# Recognition of an archaeal response regulator by a helical minibinder

A lone tryptophan sits where a loop meets a strand in the target, a two-component response regulator from Archaea. Beside it, a surface of strands presents hydrophobic, polar and charged side chains to a 94-residue minibinder.

Target sequence: MPDLNRVAKRMYNIHPNAMRLVVGEEIDGTFTLESAEFFQTDFQAEGGLDGDDAVYRFATTEHNDAVVVGRQRPGEDGWTMIGEVETVERVDATDATDA

Starting binder sequence: HDYGAELAFLALQAKLLYKRYKSNPKVAALFEILIALTAIIRPVIKEYKEKGGKDEELLEKIKALMSIYYIYFEELQEEAKKEKKRQEEEALRQ

Backbone model:
């Protein structure tokens, strides 16, 4: 039986609630996913980083061994590949009271 | 800018949408267009990298082809979104 990617499964289970993601070596922040879907083992998601007006997209790789992330900033012509999701954590509900 | 990585990321997303919504013939047709465009764009990106990533004519060609790719990619995304809504509405009737 095919296994779901562990990172993708965590992201799916937390959404639509805010989550802390560490992506590559540059981003550690609070993301909120507007959408997150599985089809079989394939994961796709879209969302944003707190304090940022860029769009972020997430997809499992063809070999189901990573979740890759692309970013499109306002005014950019295309997508920048940021890297892979390394860490996924729930944001504490008391910390997210104002959201 | 890594056009090869960008194109691979978009192609992955398009393939995932196709696998889920290919029963919609417009989704299937848009995906075939994106496959054809990928086959056209990828060799130009390869040549650009092989020439040291400094050939301005090839860069302008890549930008133009990517713009065309994005037109169809965005249409695929919109049609997939409509198909998702149709399936959800149909499920509620049953």
């Amino acid at each position: 039986m095919p296994d779901l990617n562990r990172v993708a499964k965590r992201m799916y289970n937390i959404h639509p609630n805010a989550m802390r993601l560490v992506v590559g070596e540059e981003i550690d922040g609070t993301f909120t996913l507007e959408s997150a879907e599985f089809f079989q083992t394939d994961f796709q998601a879209e969302g944003g980083l707190d304090g940022d007006d860029a769009v972020y997209r997430f997809a499992t790789t063809e070999h189901n061994d990573a979740v890759v992330v692309g970013r499109q900033r306002p005014g950019e012509d295309g997508w920048t590949m940021i890297g892979e999701v390394e860490t996924v954590e729930r944001v504490d509900a008391t910390d997210a009271t104002d959201a | 800018h890594d056009y090869g990585a960008e194109l691979a990321f978009l192609a992955l997303q398009a393939k995932l949408l196709y696998k889920r919504y290919k029963s919609n013939p417009k989704v299937a047709a848009l995906f075939e267009i994106l496959i054809a465009l990928t086959a056209i764009i990828r060799p130009v990106i390869k040549e650009y990298k092989e020439k040291g990533g400094k050939d301005e004519e090839l860069l302008e060609k890549i930008k133009a082809l990517m713009s065309i790719y994005y037109i169809y990619f965005e249409e695929l995304q919109e049609e997939a979104k409509k198909e998702k809504k149709r399936q959800e509405e149909e499920a509620l009737r049953q």

All structures and binding effects described here are computed, not measured. Each candidate is built from and compared with the template, the best design so far.

## Glutamate 6 to aspartate, lysine 84 to valine

In the binder's first helix, Glu6 rests against target Gly78 and Trp79, hydrogen bonding to the tryptophan's backbone. Lys84, in the third helix, forms a salt bridge with target Glu37. The candidate is predicted to bind worse, and its placement is uncertain. Aspartate may be too short to reach the backbone, though either change could be responsible.

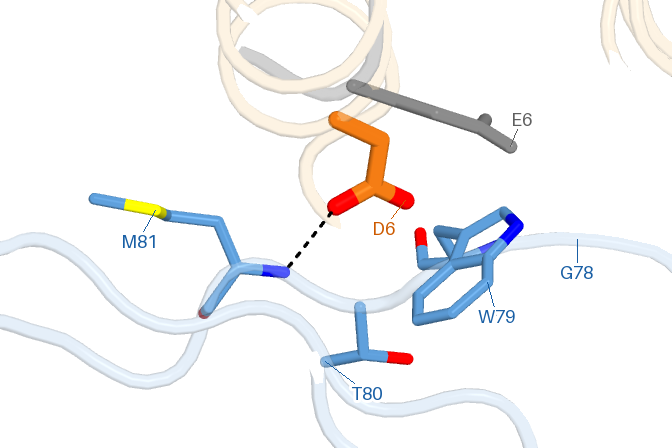
Glutamate 6 to aspartate, with the old side chain gray, the new one orange, and target residues, including Gly78 and Trp79, blue. Throughout, dashed lines are the polar contacts of just the one model drawn; the text goes by what most predictions agree on, which may be fewer bonds.

## Phenylalanine 9 to glutamine, lysine 19 to arginine

Binder Phe9, in the first helix, nestles among target Arg57, Val68, Val69, Gly70, Trp79 and Met81. Farther along, Lys19 lies against target Phe39 and pairs with Asp42. Predicted affinity falls sharply, and no reliable arrangement emerges. Since arginine keeps the charge, the lost ring seems the likelier cause.

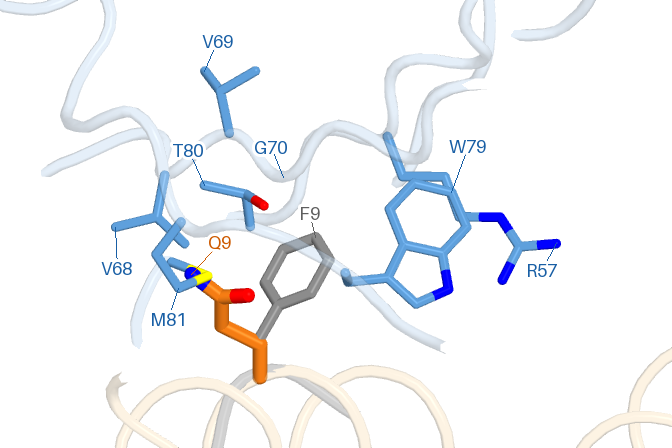
Phenylalanine 9 to glutamine, overlaid on the template's pose near target Val68 and Trp79.

## Phenylalanine 9 to histidine, leucine 17 to alanine

This candidate replaces binder Phe9 in its largely hydrophobic patch, along with Leu17, which only grazes target Gln44. The modelled interaction gets much weaker. The geometry is unresolved, but a smaller, more polar ring plausibly suits the patch poorly.

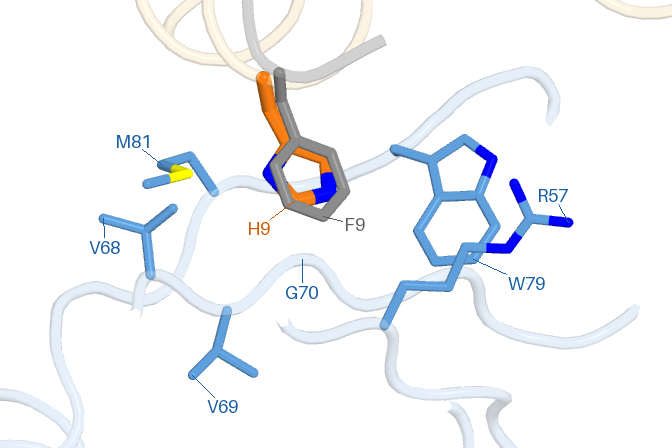
Phenylalanine 9 to histidine among target Arg57, Val68 and Trp79.

## Alanine 5 to isoleucine, phenylalanine 73 to arginine

Binder Ala5 meets target Met81, while Phe73, in the third helix, brushes target Arg57. The candidate is far inferior by the score and cannot be placed with confidence. Crowding at Met81 and repulsion from Arg57 are both possible.

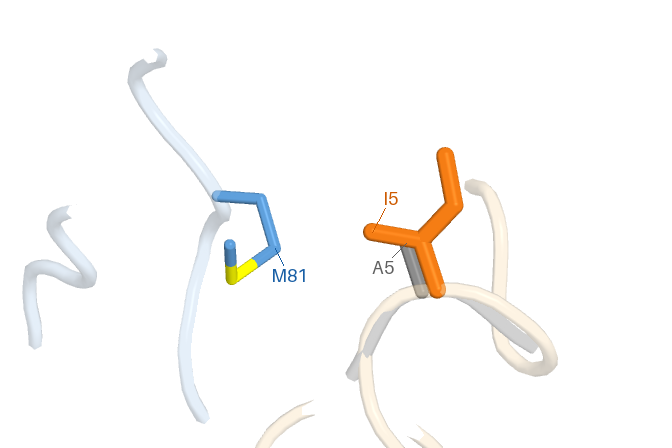
Alanine 5 to isoleucine, superimposed on the template's pose beside target Met81.

## Phenylalanine 9 to aspartate

Here the only change is to binder Phe9, whose ring contacts target Trp79 and the neighboring strands. Predicted affinity falls steeply. No dependable contacts can be read, but trading ring packing for a charge that must shed water is probably costly.

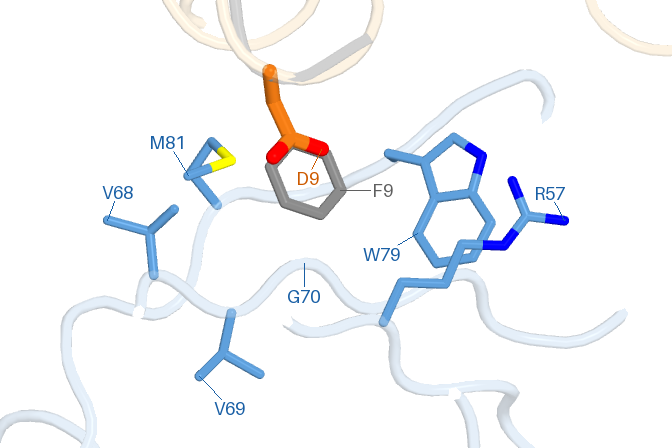
Phenylalanine 9 to aspartate, overlaid on the template's pose near target Val68, Gly70 and Trp79.

## Leucine 16 to arginine

Binder Leu16, in the first helix, lies against target Asp42 and Gln44. With arginine, the candidate is predicted to bind more weakly, in no well-defined orientation. Despite the nearby acid, the longer side chain may be hard to accommodate.

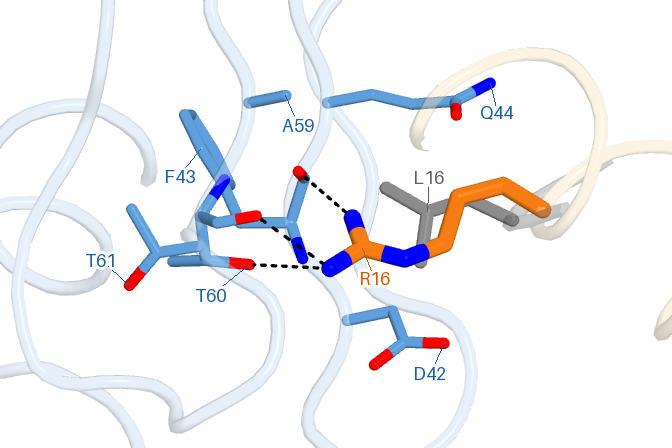
Leucine 16 to arginine beside target Asp42, Gln44 and Thr60.

## Lysine 19 to tryptophan

Binder Lys19 offers a hydrocarbon stem to target Phe39 and a positive tip to Asp42. The modelled interaction becomes far weaker, leaving the pose in doubt. Tryptophan cannot form the salt bridge, and its bulk may add to the penalty.

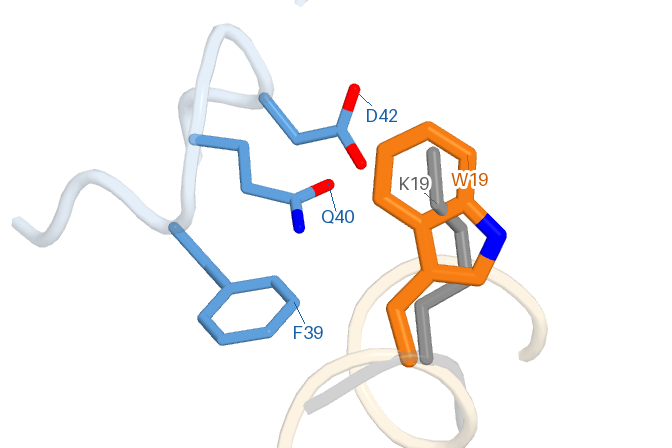
Lysine 19 to tryptophan, superimposed on the template's pose near target Phe39 and Asp42.

## Lysine 19 to tyrosine, lysine 84 to tyrosine

These binder lysines pair with target Asp42 and Glu37, respectively. The candidate is predicted to bind much worse. Its contacts are uncertain, but neutral rings probably complement these acids poorly. The starting design remains the template.

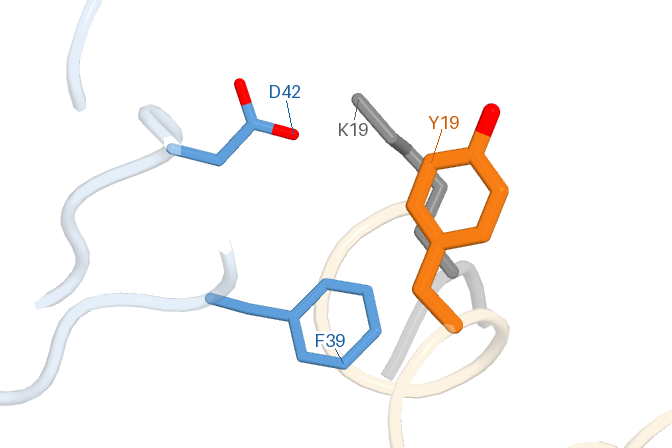
Lysine 19 to tyrosine beside target Phe39 and Asp42.

## Leucine 16 to glutamine, tyrosine 48 to leucine

Binder Leu16 presents a nonpolar side chain to target Asp42 and Gln44, while Tyr48, in the second helix, makes no lasting target contact. Predicted affinity rises, and the candidate becomes the template. Gln16 keeps leucine's packing and adds hydrogen bonds to target Gln44 and to the side chain and backbone of Thr60. This polar match likely explains the gain, although Leu48 could contribute through the fold.

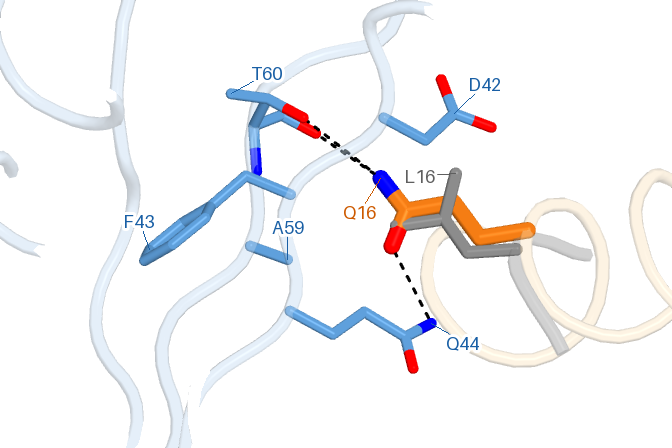
Leucine 16 to glutamine among target Asp42, Gln44 and Thr60.

## Phenylalanine 9 to tryptophan, glutamine 16 to arginine

Binder Phe9 occupies the patch by target Trp79, and Gln16 bonds to target Gln44 and Thr60. By the score, this candidate is markedly inferior. Trp9 extends to target Phe58 and Ala59, while Arg16 pairs with target Asp42 and holds Thr60 but releases Gln44. Elsewhere, binder Glu6 loses its hydrogen bond to target Trp79, binder Tyr70 its packing there, and binder Lys84 its salt bridge. The larger side chains may gain local contacts by displacing the rest of the interface.

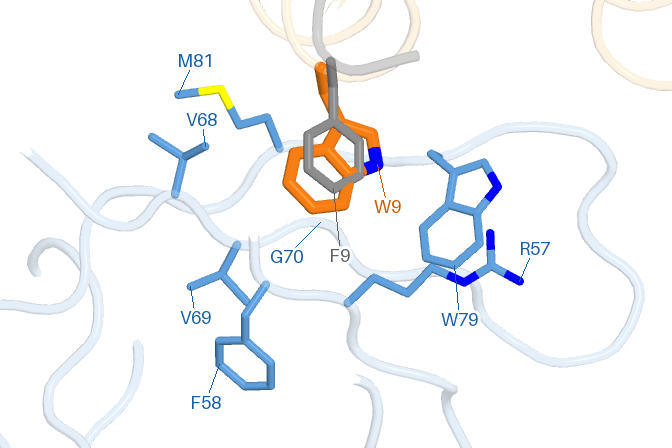
Phenylalanine 9 to tryptophan among target Arg57, Phe58 and Trp79.

## Glutamate 6 to tryptophan

Binder Glu6 engages the target loop at Gly78 and Trp79. The candidate is predicted to bind far more weakly, with no trustworthy placement. As with aspartate, a disrupted hydrogen bond to the loop's backbone is a plausible cause.

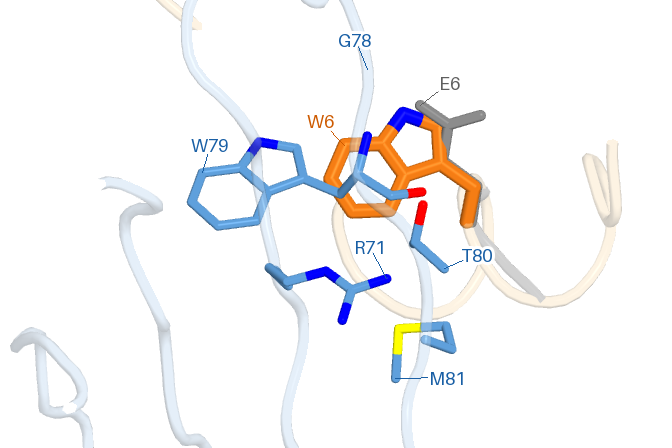
Glutamate 6 to tryptophan, overlaid on the template's pose near target Gly78 and Trp79.

## Phenylalanine 9 to histidine, lysine 84 to leucine

Binder Phe9 sits against target Val68 and Trp79, and Lys84 bridges to target Glu37. Predicted affinity falls a long way, and the arrangement is unclear. The earlier losses at position 9 point to histidine, without isolating it.

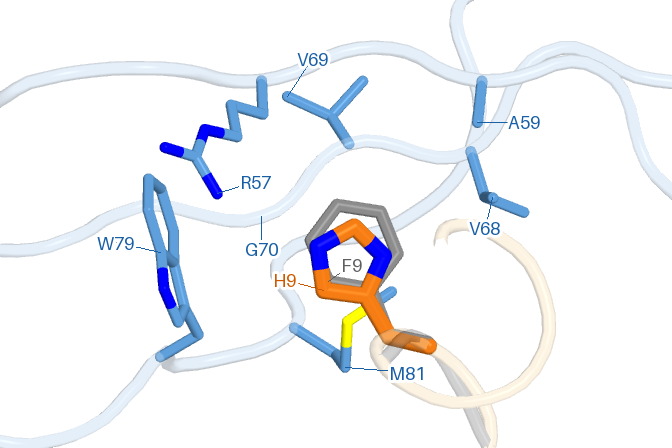
Phenylalanine 9 to histidine, superimposed on the template's pose near target Arg57, Val68 and Trp79.

## Leucine 10 to methionine, glutamine 77 to glutamate

Binder Leu10 skims target Trp79, and Gln77, in the third helix, scarcely reaches target Arg57. The modelled interaction gets stronger, so both changes enter the template. Flexible Met10 settles against the tryptophan, and Glu77 forms a salt bridge with the arginine. Either or both may account for the gain.

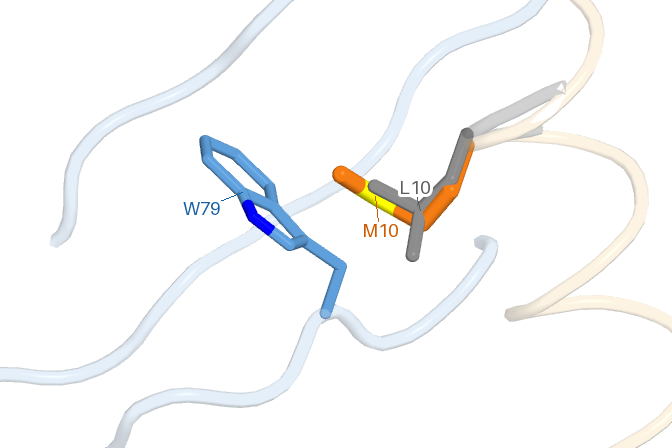
Leucine 10 to methionine beside target Trp79.

## Glutamine 13 to tryptophan

In the template, Gln13 of the first helix hydrogen bonds to target Arg57. The candidate is predicted to bind more tightly and is carried forward. Trp13 spreads across target Gln44, Arg57 and Ala59, with a backbone hydrogen bond to Gln44. This broad coverage apparently outweighs the packing lost by binder Phe9, Leu12 and Tyr70 against target Met81, Ala59 and Trp79, respectively.

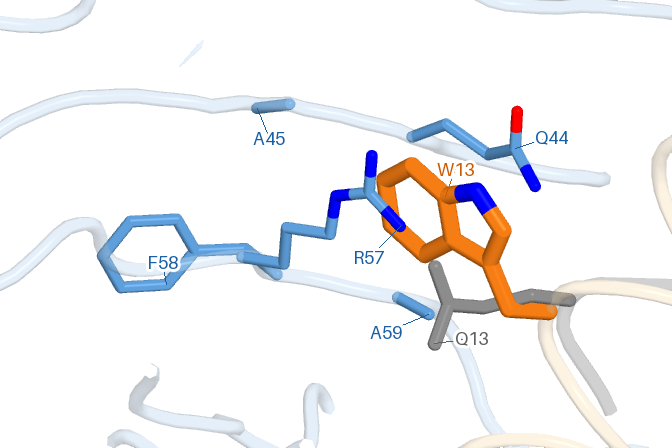
Glutamine 13 to tryptophan beside target Gln44, Arg57 and Ala59.

## Tryptophan 13 to serine, leucine 17 to alanine

Binder Trp13 covers target Gln44, Arg57 and Ala59, whereas Leu17 makes only glancing contact with that glutamine. The candidate is predicted to bind far worse. Both small replacements merely brush target Gln44, and binder Glu6 and Met10 lose their packing against target Gly78. Binder Leu12 regains target Ala59, and binder Tyr70 bonds to the target's Trp79 backbone, but these seem poor compensation for the missing ring.

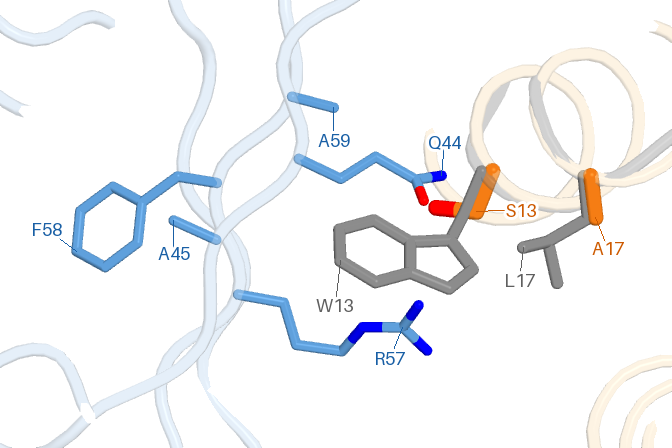
Tryptophan 13 to serine and leucine 17 to alanine near target Gln44, Arg57 and Ala59.

## Lysine 15 to leucine, lysine 84 to methionine

These binder lysines form salt bridges with target Glu62 and Glu37, respectively. Predicted affinity is essentially unchanged, and the template is kept. Leu15 leans on target Glu62, Met84 finds no steady partner, and binder Leu12 recovers target Ala59. The bridges may contribute little, or the new packing may offset their loss.

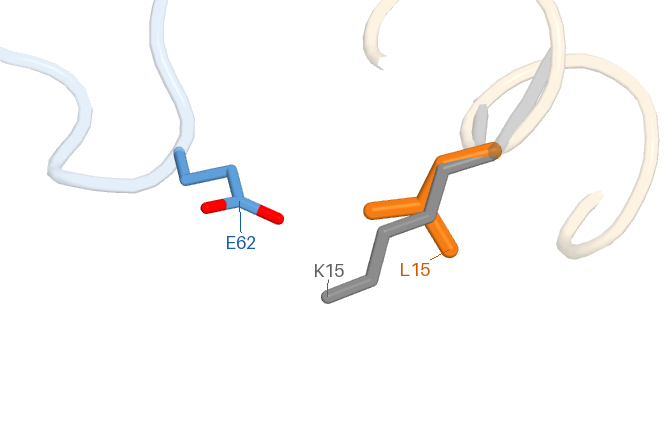
Lysine 15 to leucine beside target Glu62.

## The resulting design and the preferences of the site

The best design is the candidate that introduces Trp13, already carrying Met10, Gln16, Leu48 and Glu77. It is predicted to bind far better than the starting design, and its interface is modelled with confidence.

Final binder sequence: HDYGAELAFMALWAKQLYKRYKSNPKVAALFEILIALTAIIRPVIKELKEKGGKDEELLEKIKALMSIYYIYFEELEEEAKKEKKRQEEEALRQ

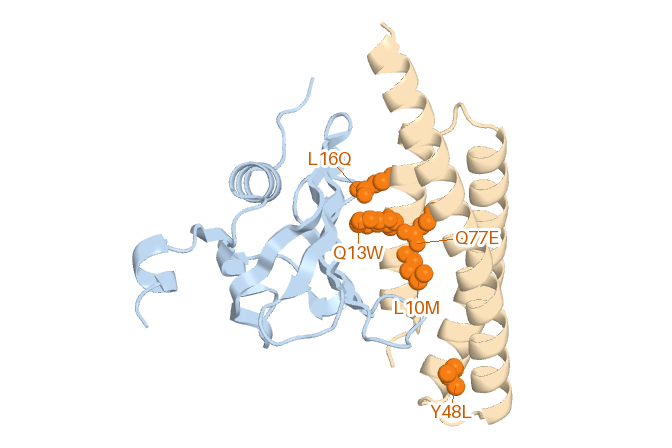
The whole final complex, with the target pale blue, the binder pale orange, and side chains that differ from the start as orange spheres.

The predictions favor an interface carried by the binder's first helix, with phenylalanine at position 9 beside target Trp79 and tryptophan at 13 across target Gln44, Arg57 and Ala59. Around these rings they favor well-matched polar groups: binder Glu6 for the target's Trp79 backbone, Gln16 for its Gln44 and Thr60, and Lys19 for its Asp42. Binder Met10 and Glu77, which engage target Trp79 and Arg57, are supported as a pair, while Lys15 and Lys84 appear replaceable.

The predictions argue against polar or charged residues at binder position 9, aromatic bulk at 6 or 19, and arginine at 16. Less certainly, because other changes accompany them, they also disfavor enlarging positions 5 or 9 and shrinking positions 6 or 13.